# Minibinder mutants against a RelE/StbE family toxin

The target is a type II toxin-antitoxin system mRNA interferase toxin of the RelE/StbE family, from Candidatus Shapirobacteria.

Target sequence: MFTLNPSPKFVRQLAKLTKKNNLLKDCISVVLKTMRNDPFFESLKTRKVLITDRSYWSSRVSGDLRIIWNFNQNQIKIINLYNIGGHTGQNKVYK

Starting binder: DEEEKLKEAKDEIFAFLLFMFYVDEKLQDKVSKKDIKAIKTVEEAEKKYEEVRDMYFEIQEKEQEEEEEEEEEEQ

The predicted pose of the binder on its target:
């Protein structure tokens, strides 16, 4: 099981996205718990992405919402969560 | 300026609480929201944030260690 290490940006975006969307709250809780067990689980559709010259993993939450993450370089069982958001129109997670 | 900085510092704590509760609902009773609302200085808020963050990681690491021990015993 992995420990999730969220950045300040991740937690701010999470709070913003879920403020008035209870269905999204359930989806996010399930996805975060799934990532703790296996971040490559099939339902997450995890794939590599390149953002501004850096490689990240991208996992699906719902619709066009993604979580951008990598493994922690210093500790094997830690996942660094960098961002959460969509990519339609203004693509905050990929740009 | 200082009032706005205090609000932002408290908002960071609440955002982290929200994340923490999505990961593990059992944590919702371990942090007093009233205590956070009563914080009056940015220094207190920053200290509280680190306390909550440290508690979260400590609990998560203990759960990880316990799970690994159980798997070894079952093999």
């Amino acid at each position: 099981m992995f420990t999730l290490n969220p950045s300040p940006k991740f937690v701010r975006q999470l709070a913003k996205l879920t403020k008035k969307n209870n269905l999204l709250k359930d989806c996010i809780s399930v996805v975060l718990k799934t990532m703790r067990n296996d971040p490559f689980f099939e339902s997450l559709k995890t794939r590599k992405v390149l953002i501004t010259d850096r490689s990240y993993w991208s996992s699906r939450v719902s619709g066009d919402l993604r979580i951008i993450w990598n493994f922690n370089q210093n500790q094997i069982k830690i996942i660094n969560l960098y961002n959460i958001g969509g990519h339609t129109g203004q693509n905050k997670v990929y740009k | 300026d200082e009032e706005e900085k205090l609000k932002e510092a408290k908002d960071e704590i609440f955002a982290f609480l929200l994340f923490m509760f999505y990961v593990d609902e059992k944590l919702q009773d371990k942090v007093s929201k009233k205590d956070i609302k009563a914080i009056k200085t940015v220094e207190e808020a920053e200290k509280k944030y680190e306390e909550v963050r440290d508690m979260y990681f400590e609990i998560q690491e203990k759960e990880q260690e316990e799970e690994e021990e159980e798997e070894e015993e079952e093999q």

All structures and binding outcomes here come from prediction, and none has been measured.

## Binder helices 1 and 2

Can you tell how binding shifts, if at all, when the binder carries F16M?

Result: Predicted binding doesn't shift. Methionine rests against target P6 just as phenylalanine does, so this contact seems not to need an aromatic ring. The starting binder remains the template, the best design so far and the one from which the next mutant is made.

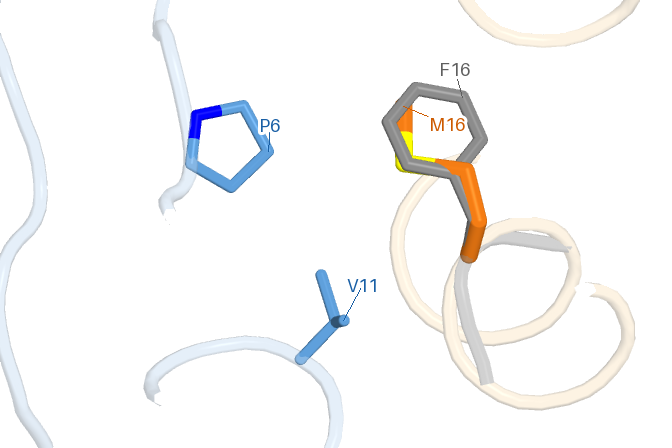
Binder replacement F16M beside target P6 and V11, with the old side chain gray, the new one orange and target residues blue. Each close-up shows one of several predicted models, with close polar atoms joined by dashes; the discussion ignores those that don't recur across predictions.

Is the Y22L mutant worse at binding the target than the template?

Result: No, it is predicted to be better. Leucine gives up tyrosine's contact and hydrogen bond with target T18, but keeps target L14, K25, I28 and S29, including the backbone hydrogen bond to S29. Binder L18 now also reaches target L14 and K25, suggesting that the smaller side chain lets helix 1 settle more snugly. This mutant becomes the template.

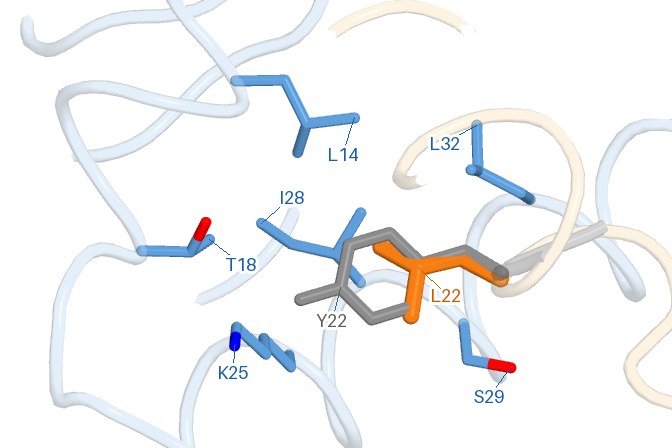
Y22L among target L14, T18, K25, I28, S29 and L32.

Is complex formation favoured or disfavoured by E25D?

Result: Neither, according to the prediction. Binder E25, in helix 2, forms a salt bridge with target K33, while the shorter aspartate makes no lasting contact. That bridge apparently contributes little, and the template keeps E25.

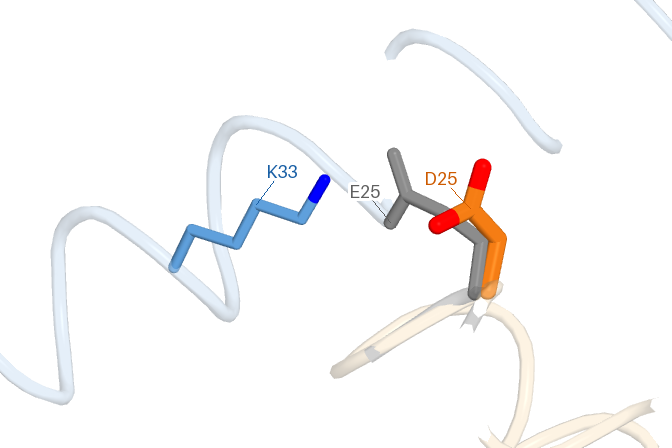
E25D near target K33.

Rank A15Q/F19W/E68A against the template: which binds more strongly?

Result: The template is predicted to bind more strongly. Binder Q15 touches target R12 and A15 in place of V11. Binder W19 holds target L4, P6, F10, L32 and L81 but loses V11 and L14, and A68 gives up a faint contact with target K77. Binder E12's salt bridge to target R12 and contacts from binder F16 and L18 also disappear. Larger side chains may unseat helix 1 from this hydrophobic patch, though no single replacement can be blamed.

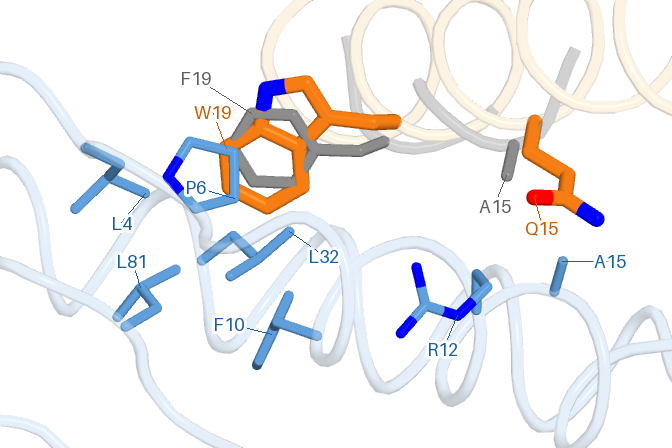
F19W and A15Q with target L4, P6, F10, R12, A15, L32 and L81.

## Binder helix 4 and positions 18 and 22

What happens to binding when the binder carries F57M/Q60M?

Result: Predicted binding improves. Both positions lie in helix 4, facing the target's first strand. M57 keeps phenylalanine's contacts with target T3 and N5, while M60 still touches target T3 and lies against R36 instead of hydrogen bonding to it. Binder R53 gains a hydrogen bond to target N5, Q64 gains one to the target's T3 backbone, and Y56 adds packing against target L4. The flexible methionines may let the helix fit the strand more closely. Both enter the template, their separate contributions unknown.

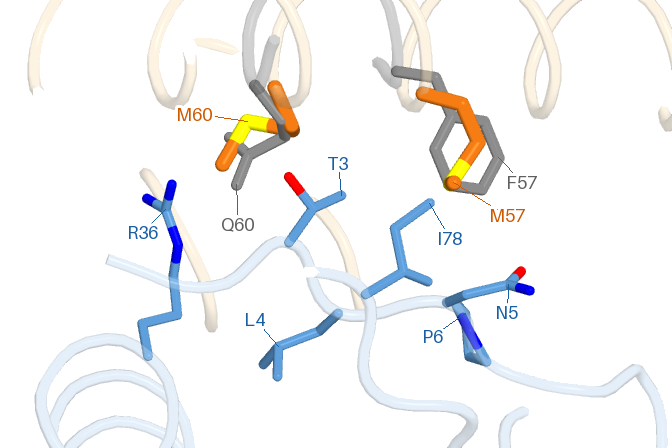
F57M and Q60M alongside target T3, L4, N5, P6, R36 and I78.

Does L22A/E25V/Q64M give better affinity than the template has?

Result: No, the predicted affinity is far poorer. Binder A22 retains only target S29, leaving L14, K25 and I28. Binder M64 cannot make glutamine's side-chain hydrogen bonds and only grazes target T3 and K77. Position 25 has no stable contact before or after. A new salt bridge from binder D24 to target K33 does not compensate. Lost packing at 22 and lost hydrogen bonds at 64 are both plausible causes.

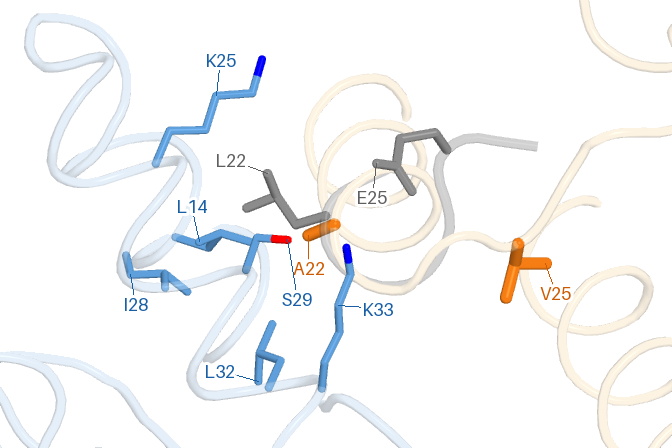
L22A and E25V near target L14, K25, I28, S29, L32 and K33.

How does binding shift, if at all, with L22F/E25W?

Result: Predicted binding shifts downward. Phenylalanine keeps leucine's partners and adds target T18, while W25 finds no partner. However, binder L18 loses target L14 and K25, and binder V23 loses target L32. This resembles the arrangement with tyrosine at 22, so a ring here may hold its neighbours off the target, although W25 could also contribute.

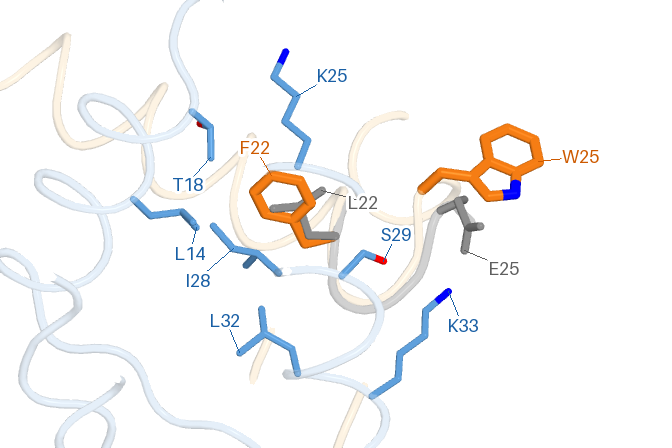
L22F and E25W near target L14, T18, K25, I28, S29, L32 and K33.

Is the L18F/Y56M/E61Y mutant worse at binding than the template?

Result: Yes, it is predicted to be far worse. Binder F18 trades target A15 for T18, and Y61 only brushes target T3, where glutamate packed. Binder M56 loses both tyrosine's hydrogen bond to the target's L4 backbone and its packing on that residue. Binder Q64 also lets go of the target's T3 backbone. Losing the tyrosine's anchor on the strand is a likely cause, but the bulkier residue at 18 may matter too.

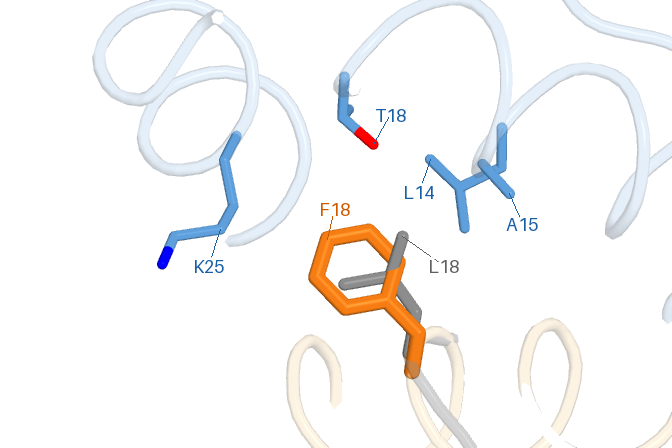
L18F beside target L14, A15, T18 and K25.

## Charged positions in helices 1, 2 and 4

Is complex formation favoured or disfavoured by L17M/E25D/D29A?

Result: Neither; it is predicted to be unaffected. None of these binder positions holds a stable contact with the target before or after, which probably explains the tolerance. Binder Q64's hydrogen bond to the target's T3 backbone disappears at no evident cost. The template is unchanged.

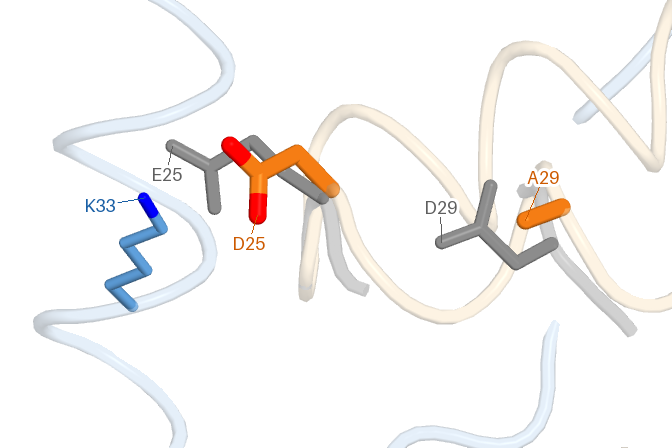
E25D and D29A with target K33.

Rank E61K/E63G against the template: which binds more strongly?

Result: Neither; they look equivalent in the prediction. Binder K61 exchanges glutamate's packing on target T3 for a hydrogen bond to target Q75, and G63 removes a marginal contact with target R36. Binder Q64 again loses its bond to the T3 backbone, so that bond alone is unlikely to explain the earlier large declines. Neither replacement is kept.

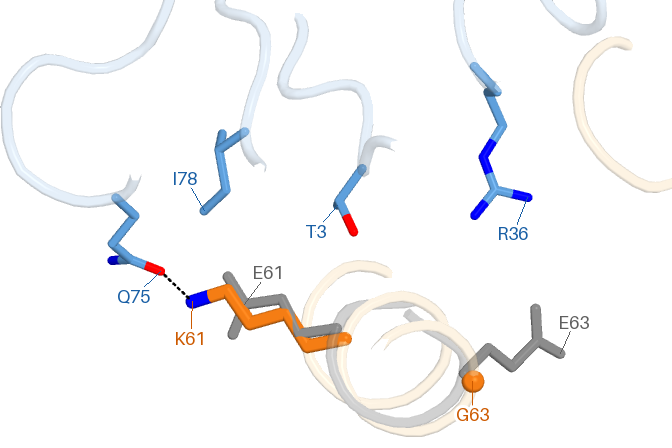
E61K and E63G near target T3, R36, Q75 and I78.

What happens to binding when the binder carries E12N/M55L?

Result: Binding is expected to stay level. Binder N12 still lies against target R12 but, being neutral, cannot form glutamate's salt bridge. Position 55 stays out of contact with either side chain. The charge pair seems dispensable, perhaps because water competes for it, and the template stands.

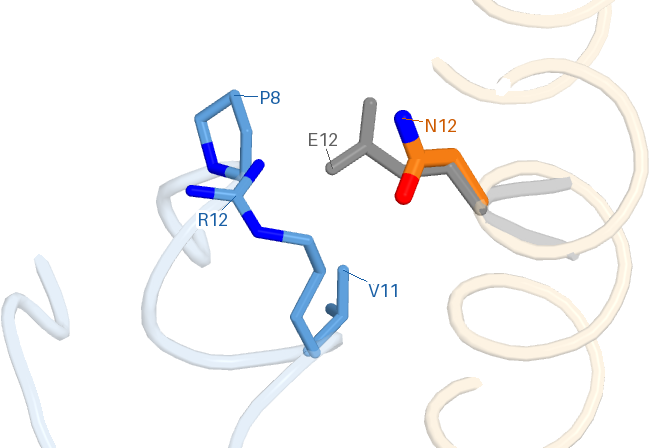
E12N beside target P8, V11 and R12.

## The middle of helix 1 and the end of helix 4

Does A15S/L18F/F19S give better affinity than the template has?

Result: No, the predicted affinity is far poorer, and the binder cannot be placed reliably, so its new contacts are unknown. In the template, binder A15 touches target V11, L18 touches target L14, A15 and K25, and F19 sits among target P6, F10, V11, L14, L32 and L81. A small polar serine at 19 would leave that hydrophobic pocket unfilled. This is a likely explanation, though the other replacements may share the blame.

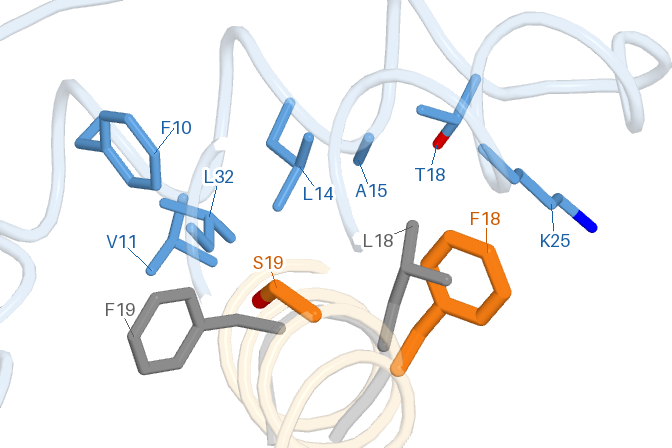
F19S and L18F with target F10, V11, L14, A15, T18, K25 and L32.

Can you tell how binding shifts, if at all, with F16R/E67Y/E68W?

Result: Predicted binding doesn't shift. Binder R16 hydrogen bonds to the backbone of target P6, where phenylalanine packed, and Y67 touches target M1 as glutamate does. Binder W68 exchanges the salt bridge with target K77 for packing and adds a hydrogen bond to the target's M1 backbone. Elsewhere, binder E63 pairs with target R36 while R53 loses its bond to target N5. These exchanges may cancel or may each matter little, and none is kept.

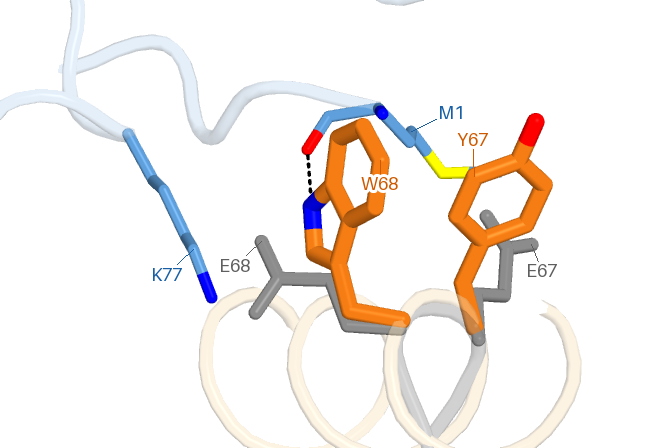
E68W and E67Y beside target M1 and K77.

Is the E12N/F19Y/E68D mutant worse at binding than the template?

Result: No, it is predicted to be better. Binder N12 again touches target R12 without a salt bridge. Y19 keeps phenylalanine's pocket contacts except target L81. D68 preserves the salt bridge with target K77 and adds a hydrogen bond to the target's M1 backbone. Binder E63 gains a bridge to target R36, while L18 loses target L14 and Q64 loses its T3 backbone bond. The end of helix 4 may be better secured, but the contacts do not single out a cause. All three replacements enter the template.

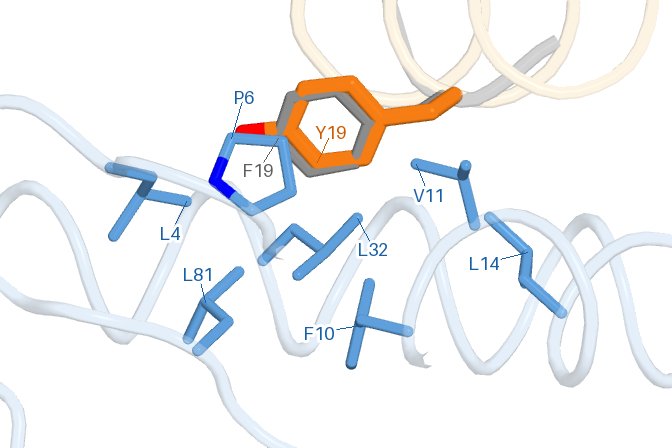
F19Y among target L4, P6, F10, V11, L14, L32 and L81.

Is complex formation favoured or disfavoured by N12D?

Result: Neither, as modelled. Aspartate keeps the contact with target R12 and restores a salt bridge, yet brings no gain. This supports the inference that charge at binder position 12 matters little, and the template keeps N12.

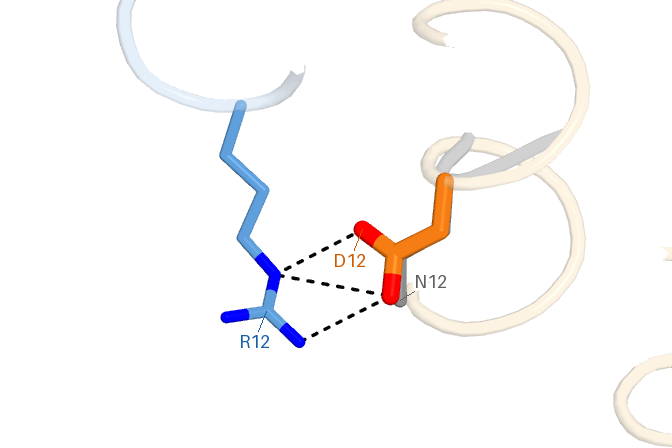
N12D beside target R12.

Rank Y19F/R53H against the template: which binds more strongly?

Result: Neither; their predicted binding is about equal. Binder F19 regains target L81, and H53 hydrogen bonds to target N5 as arginine does. Binder L18 and M57 pick up target L14 and I78 respectively, while L22 loses target I28 and Q64 loses target F2. Unless H53 masks a difference, the pocket accepts either ring, and the tyrosine hydroxyl is unlikely to explain the earlier gain. The template stands.

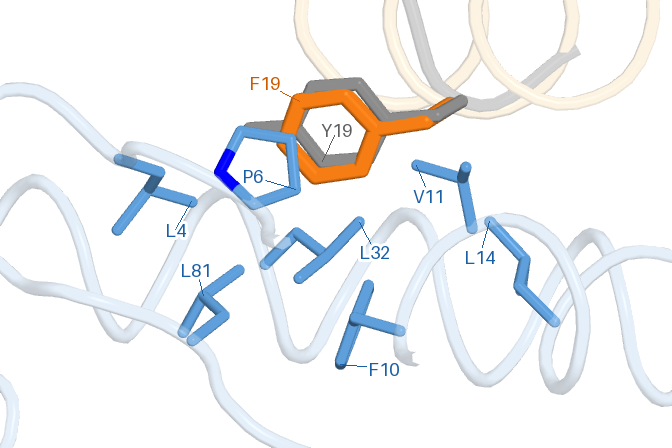
Y19F among target L4, P6, F10, V11, L14, L32 and L81.

What happens to binding when the binder carries A15M/L18W/M57S?

Result: Predicted binding deteriorates sharply, with no dependable placement of the binder. In the template, binder A15 meets target V11, L18 meets target A15 and K25, and M57 covers target T3 and N5. Methionine and tryptophan may overcrowd the helix 1 face while serine strips packing from helix 4, but these effects cannot be separated.

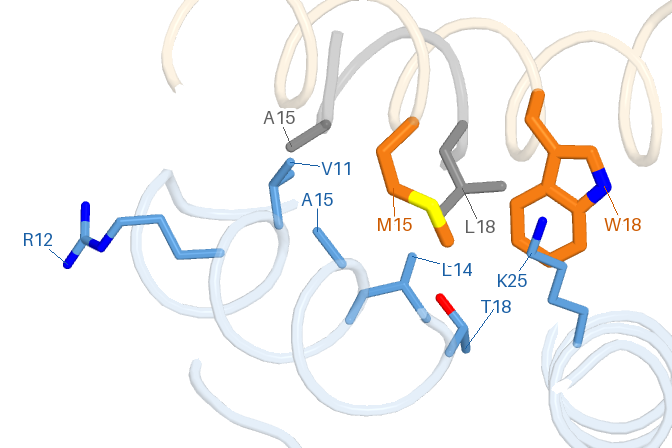
A15M and L18W with target V11, R12, L14, A15, T18 and K25.

## The whole interface

The best design carries E12N/F19Y/Y22L/F57M/Q60M/E68D. It is predicted to bind far better than the starting binder, with a confidently modelled interface.

Final binder: DEEEKLKEAKDNIFAFLLYMFLVDEKLQDKVSKKDIKAIKTVEEAEKKYEEVRDMYMEIMEKEQEEEDEEEEEEQ

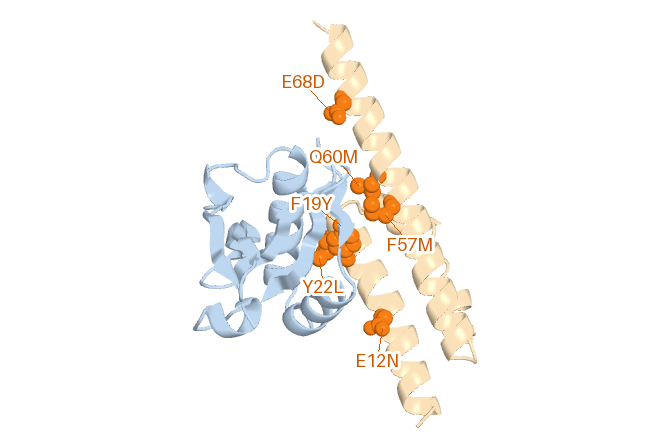
The final complex, with the target pale blue, the binder pale orange and side chains that differ from the start as orange spheres.

On helix 1, the predictions favor phenylalanine or tyrosine at binder position 19, in the pocket of target P6, F10, V11, L14 and L32. They favor leucine at 22, against target L14, K25, I28 and S29, which is the only gain traced to a single replacement. Alanine at 15 and leucine at 18 complete this face.

On helix 4, they favor methionines at 57 and 60, along target T3, N5 and R36, with Y56 hydrogen bonding to the target's L4 backbone. Binder Q64 and D68 meet target M1 and K77. Binder positions 12, 16, 17, 25, 29, 55, 61, 63 and 67 tolerate at least some change, and salt bridges to target R12 and K33 offer no predicted advantage.

The predictions argue against a ring or an alanine at 22, tryptophan or serine at 19, extra bulk at 15 or 18, serine at 57, and methionine at 56 or 64. Most of these warnings come from combined replacements, so they are less certain for any one position.